Mutational analysis of a nanobody designed against a DUF2383 domain-containing protein

The target is a DUF2383 domain-containing protein: MDKNEALIQEVYKNTKMGGDSIIDLIDRANDPKFRSEMTSELESYRRFSEEASRRLQERGLKPTELTATAKMGAKLGMAFNTLLDTTTSHLAELMINGATMGIIDLEKKLNDGTYSCDAKNLAEDVLKFEKSTVERLGEFL

The starting nanobody, numbered sequentially like the target, is: QVQLVETGGGLVQPGGSLRLSCTASGFTVSNNNMTWYRQAPGKQRELVAVIIGKTGSTNYTDSVRGRFTISRDNTKNMVYLQMNSLKPEDTAVYYCNVLESDSWGQGTQVTVSS

Structure prediction before any mutation:
Amino acid sequence: MDKNEALIQEVYKNTKMGGDSIIDLIDRANDPKFRSEMTSELESYRRFSEEASRRLQERGLKPTELTATAKMGAKLGMAFNTLLDTTTSHLAELMINGATMGIIDLEKKLNDGTYSCDAKNLAEDVLKFEKSTVERLGEFL
Amino acid sequence: QVQLVETGGGLVQPGGSLRLSCTASGFTVSNNNMTWYRQAPGKQRELVAVIIGKTGSTNYTDSVRGRFTISRDNTKNMVYLQMNSLKPEDTAVYYCNVLESDSWGQGTQVTVSS
């Protein structure tokens, strides 16, 4: 797999995991403003994962299966902690921790190689979104 | 005006330790998500450590987890990076920043060489 395809796969995994984590948590969120923020973030994550998927298909590839990555939220303890503590502040902290992991993983992937502008720009757009997400979620802590 | 000044870099042998300091002015570190980034030659800046302002929660890139510790002193408006068990691959210019910011200081050079 060339480096550009690997980066686009990482974008897909990162953003798909983010969206799936929100799906896992949103029924536990009781604050309407927080639910609105979660819905907006879910929509953005889906747009990114769909764009990454579209680019892979244009290259004759399929997005990587996400069974292991779809469980990342559970591995971060989000599901267990949410069952016991469903305060807006706690849910926001869990989501911030997940977004921070996504930033770290994607920046590390960008350092793994040299990329075309198209692939790099997609990844950088996701990074900008995730960093702003951490800031917006901070309002709920 | 917002400024971040990094100090504490230097030349160290593998296995050594350094403590980096970041002096912030123009804003308060305690309610901001503060970071350390690094940039090795020919590489892009990468997030190394983050401390969440409101909670003090930390996260790290895997290659430094257990070796590096981000911390802050809110009364001095400073952020720190304690770096232990340094390896040659930790050689980079280290930058302190607010997570969202795209404005960078000069950084501080850390060189790990036998």

All structures and effects on binding described here are computed predictions, and none has been measured at the bench.

The first mutant carries Lys54Asn in CDR2, where the lysine hydrogen-bonds to the backbone of target Gly138 and lies against target Leu141. It is predicted to bind far worse than the starting design. No reliable binding mode emerges, possibly because asparagine is too short to reach the target's C-terminal residues.

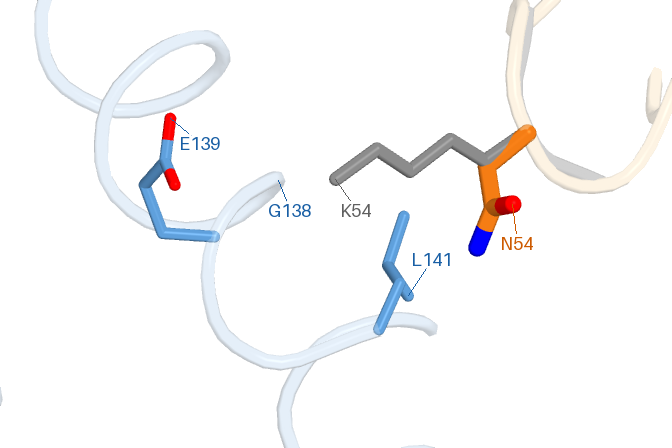
Lys54Asn near target Gly138 and Leu141, with the old side chain in gray, the new one in orange and target residues in blue. These views use one predicted model apiece and draw its polar contacts as dashes; the text goes by what most predictions agree on, which may be fewer bonds.

The second mutant combines Thr55His and Ser57Arg in CDR2 with Glu100His in CDR3. Thr55 touches target Glu93 and Leu141, Ser57 hydrogen-bonds to that same Glu93, and Glu100 rests against target Lys131, Ser132 and Glu135. The modelled interaction gets much weaker. The nanobody cannot be placed with confidence, and although the larger CDR2 residues may crowd the interface, no single mutation can be blamed.

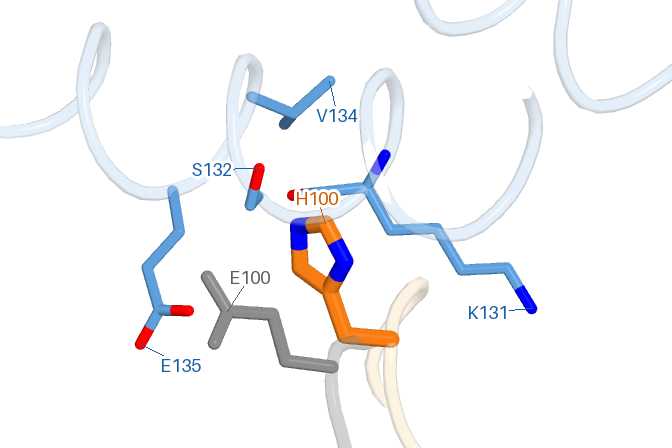
Glu100His beside target Lys131, Ser132 and Glu135.

Asn59Asp alters a CDR2 residue that contacts target Ile104. This mutation is expected to reduce affinity greatly, and the resulting complex is uncertain. Since the two side chains are nearly identical in shape, the likely cost is a negative charge next to a hydrophobic surface.

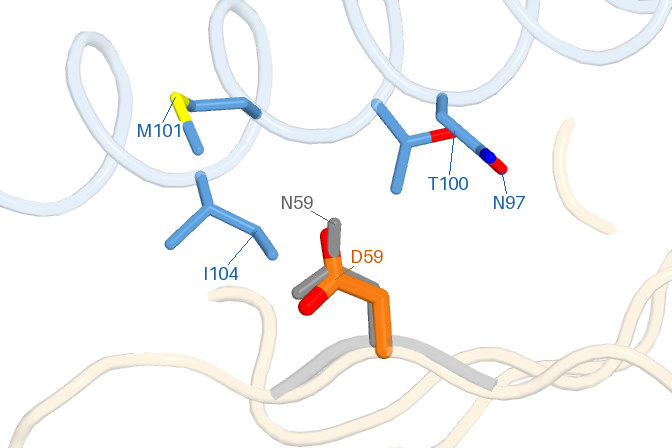
Asn59Asp with target Thr100, Met101 and Ile104.

Ser57Lys, Leu99Glu and Glu100Lys are tested together. They replace the serine bonded to target Glu93, the CDR3 leucine nestled among target Ile103, Lys131 and Val134, and the glutamate beside target Glu135. The mutant is a far poorer predicted binder, with no dependable placement. Burying a carboxylate at binder position 99 could outweigh any attraction between the new lysines and the target's glutamates.

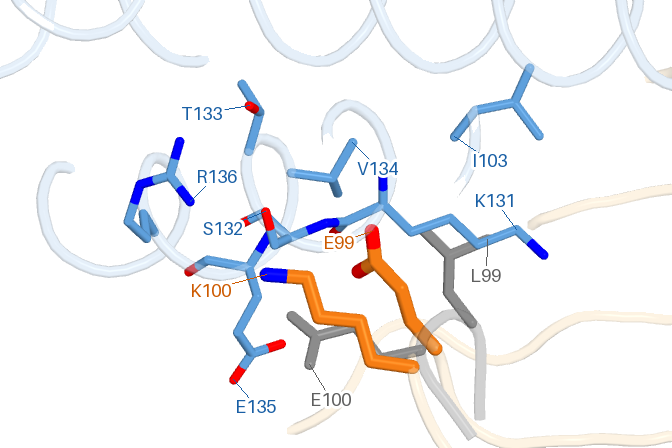
Leu99Glu and Glu100Lys near target Ile103, Lys131, Val134 and Glu135.

Leu99Tyr alone puts an aromatic ring where the leucine meets target Ile103, Lys131 and Val134. It is predicted to be strongly deleterious. The tyrosine's contacts cannot be assigned, but its rigid ring and polar tip may fit poorly between the two target helices.

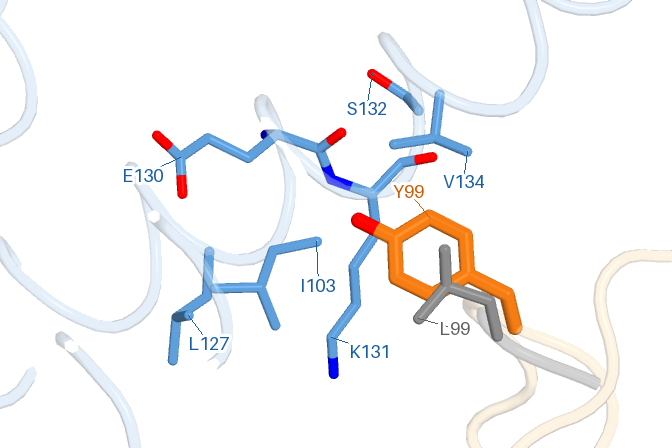
Leu99Tyr among target Ile103, Lys131 and Val134.

Another mutant joins Leu99Tyr to Asn33Tyr and Asn59Ile. Asn33 in CDR1 only grazes target Val134, which Leu99 also contacts, while Asn59 lies on target Ile104. Predicted binding is again far worse, and the orientation is unresolved. Leu99Tyr could account for this by itself, so little can be inferred about the other two mutations.

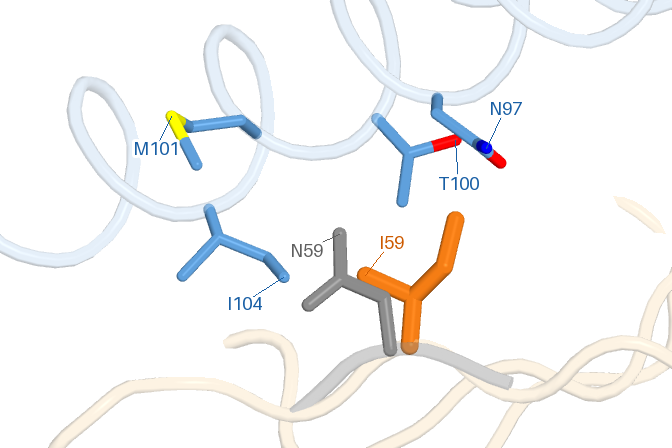
Asn59Ile with target Asn97, Thr100, Met101 and Ile104.

Thr55Arg, Asn59Gln and Glu100Tyr enlarge three interface residues, which respectively touch target Glu93 and Leu141, target Ile104, and target Lys131, Ser132 and Glu135. Together they are expected to reduce affinity sharply, leaving the starting sequence as the best design so far. The added bulk may prevent a close fit, though there is no trustworthy complex to confirm it.

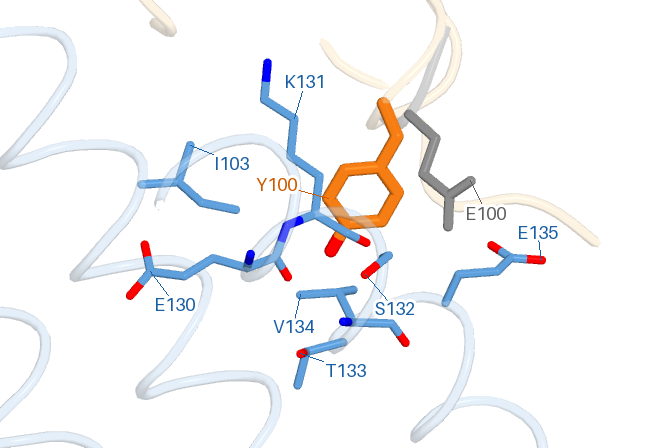
Glu100Tyr near target Lys131, Ser132 and Glu135.

Glu100Ser shortens the CDR3 residue that lies against target Lys131, Ser132 and the negatively charged Glu135. The mutant is predicted to bind better and becomes the best design so far. The serine only brushes target Glu135, and contacts are lost between binder Thr55 and target Glu93 and between binder Leu99 and target Ile103. The gain therefore probably reflects relief of repulsion between two glutamates. Earlier mutants also remove this charge, but with larger residues and alongside other mutations.

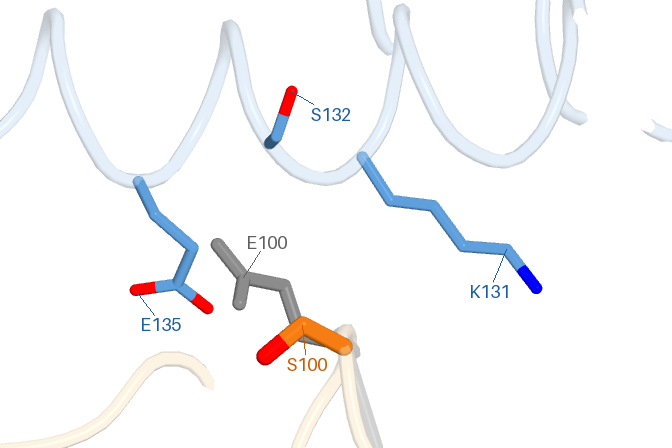
Glu100Ser beside target Lys131, Ser132 and Glu135.

With Ser100 carried forward, Leu99Arg replaces a leucine that now touches target Lys131 and Val134. The modelled interaction becomes far weaker and has no well-defined geometry. Arginine plausibly suffers both from the nonpolar surroundings and from the like charge of target Lys131.

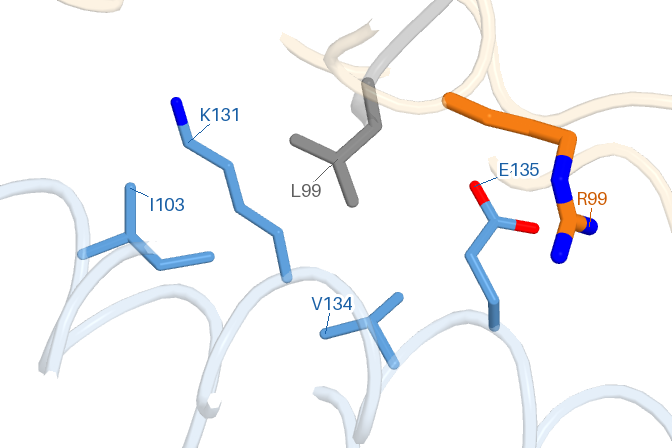
Leu99Arg among target Ile103, Lys131, Val134 and Glu135.

Asn33Ser, Thr55Ile and Leu99Val come next. Asn33 lightly touches target Val134 and Glu135, Thr55 contacts target Leu141, and Leu99 contacts target Lys131 and Val134. The combination is predicted to be highly deleterious. Ser33 makes no lasting contact, Ile55 meets target Glu93 instead, Val99 keeps only target Val134, and binder Leu47 loses target Ile103. Valine may be too short to fill its site, although its effect is not isolated.

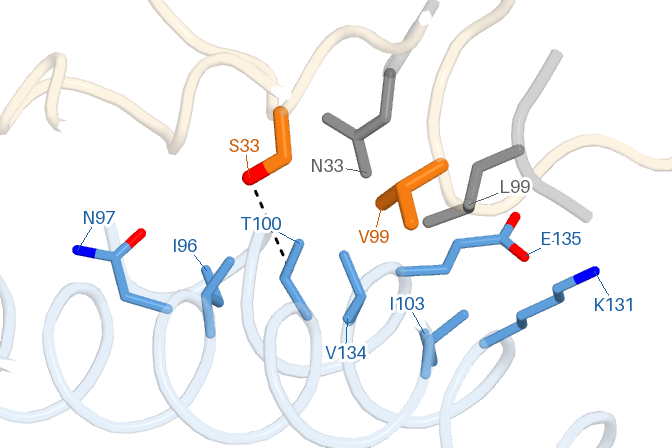
Leu99Val and Asn33Ser with target Ile103, Lys131, Val134 and Glu135.

Asn33Leu, Leu99Tyr and Ser100Trp change the three residues facing target Lys131, Val134 and Glu135, of which only the leucine is closely packed. This mutant is a much poorer predicted binder than the best design so far. The nanobody docks differently: Tyr99 hydrogen-bonds to the backbone of target Ser21 and touches target Leu25, Trp100 lies against target Gly18, Ser21, Ile22, Met95 and Gly98, and Leu33 grazes target Leu94. The shift suggests that the original site cannot accommodate this set of residues, and the new contacts do not compensate.

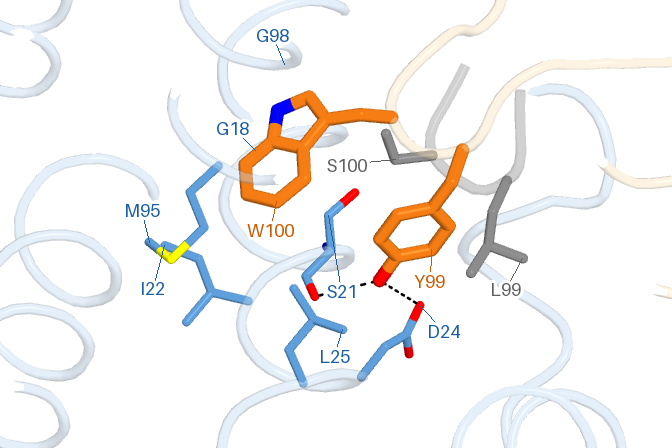
Leu99Tyr and Ser100Trp with target Ser21, Ile22, Leu25 and Met95.

Leu99Tyr is then tested alone in the Ser100 background, replacing the leucine on target Lys131 and Val134. The mutant is predicted to bind far worse, and no credible complex forms. A smaller neighbour apparently does not make room for the ring.

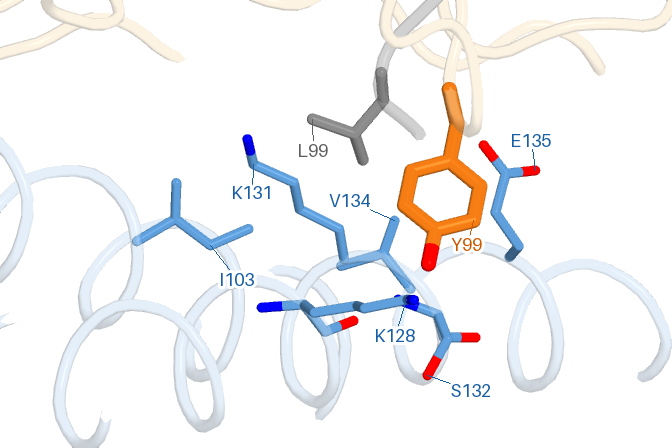
Leu99Tyr near target Ile103, Lys128, Lys131 and Val134.

The next mutant carries Asn32Tyr in CDR1, Ile52Leu in CDR2 and Val98Trp in CDR3. Ile52 rests on target Ile96, whereas Asn32 and Val98 have no consistent contact with the target. The mutations are expected to enhance affinity, and all three join Ser100 in the best design so far. Leu52 stays on target Ile96, neither aromatic residue steadily engages the target, and binder Glu46 gains a hydrogen bond to target Asn111. Contacts at the mutated positions do not explain the gain, which may arise indirectly from loop shape and cannot be assigned to one mutation.

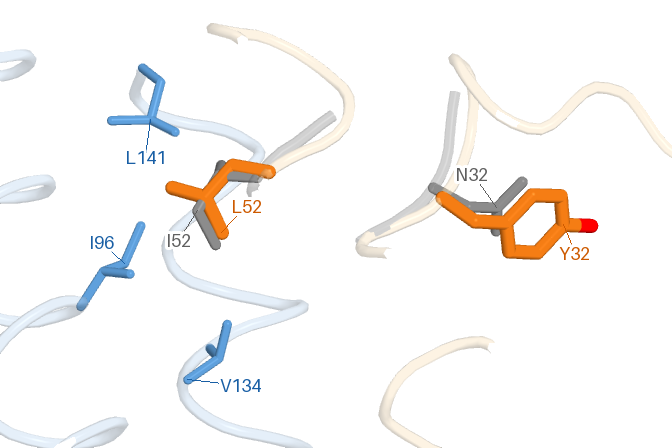
Ile52Leu and Asn32Tyr with target Ile96, Val134 and Leu141.

Leu99Ile moves the branch point of the side chain lying on target Lys131 and Val134. It is predicted to be beneficial and is carried forward. Ile99 keeps both contacts and also reaches target Ile103. Binder Asn33 now packs against target Val134 and hydrogen-bonds to its backbone, and Leu52 gains target Glu93, while Asn59 loosens from target Thr100. Isoleucine probably matches the shape of this site more closely while preserving leucine's size and hydrophobicity.

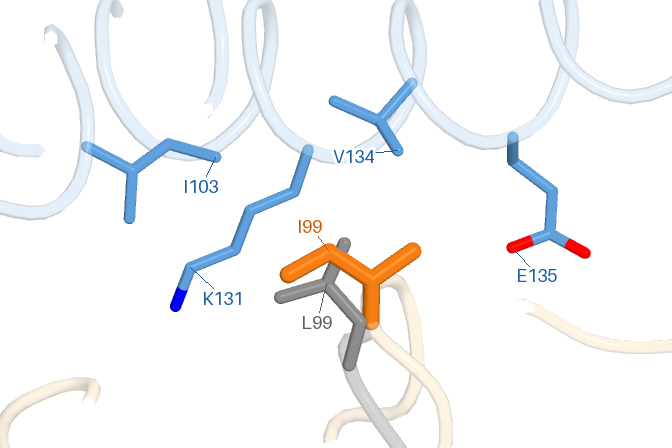
Leu99Ile among target Ile103, Lys131, Val134 and Glu135.

Lys54His, Asn59Lys and Ile99Asn are introduced into that design. Lys54 contacts target Leu141, Asn59 skims target Asn97, Thr100 and Met101, and Ile99 sits among target Ile103, Lys131 and Val134. The modelled interaction gets much weaker, and the mutations are dropped. No convincing arrangement is found. Loss of the aliphatic side chain at binder position 99 is a plausible cause, though the other two changes may contribute.

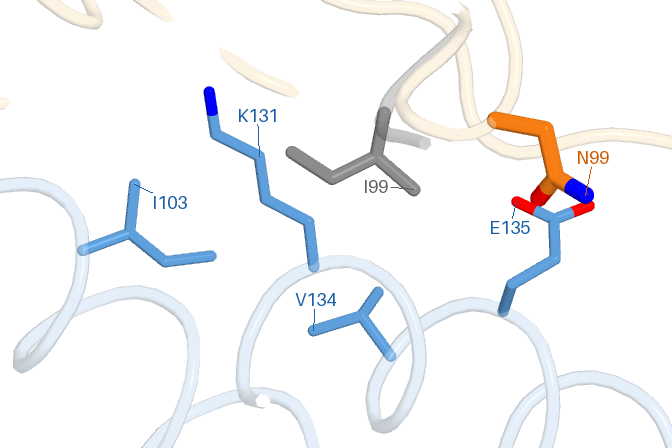
Ile99Asn near target Ile103, Lys131 and Val134.

The best design overall carries Asn32Tyr, Ile52Leu, Val98Trp, Leu99Ile and Glu100Ser. It is predicted to bind far better than the starting nanobody, through a confidently modelled interface.

Its sequence is: QVQLVETGGGLVQPGGSLRLSCTASGFTVSNYNMTWYRQAPGKQRELVAVILGKTGSTNYTDSVRGRFTISRDNTKNMVYLQMNSLKPEDTAVYYCNWISSDSWGQGTQVTVSS

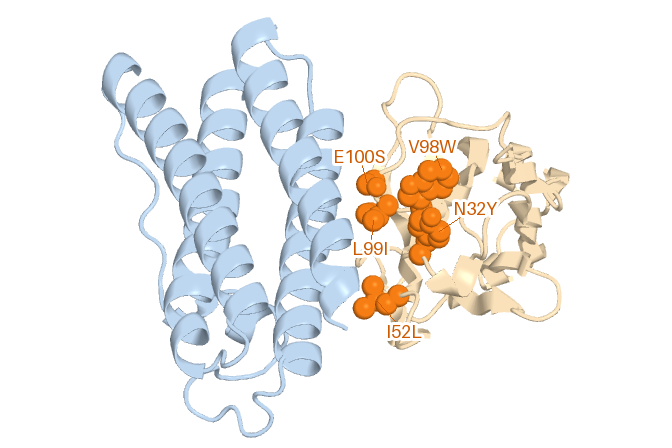
The final complex, with the target in pale blue, the nanobody in pale orange and the side chains that differ from the start as orange spheres.

The predictions favor a medium-sized aliphatic residue at binder position 99, with isoleucine ahead of leucine, to cover target Ile103, Lys131 and Val134. Beside it they favor a small, uncharged residue at position 100, where serine ultimately hydrogen-bonds to target Glu135, while binder Asn33 bonds to the backbone of target Val134. In CDR2, the favored design places hydrophobic Leu52 on target Glu93, Ile96 and Leu141, sets Lys54 and Thr55 against target Leu141, and uses the small, polar Ser57 to hydrogen-bond to target Glu93. Binder Tyr32 and Trp98 accompany Leu52, but their separate value is unknown.

The unmutated framework carries much of the remaining modelled interface. Tyr37 hydrogen-bonds to target Glu107 and Lys131, and Lys43, Gln44 and Glu46 do so to target Asn111. Leu47 covers target Ile103 and Ile104, with Thr61 also on the latter.

The predictions disfavor tyrosine or arginine at binder position 99, glutamate at 100, asparagine at 54 and aspartate at 59. More tentatively, because the evidence comes only from combined mutations, they also argue against smaller or acidic residues at 99 and bulky ones at 55, 57 and 100.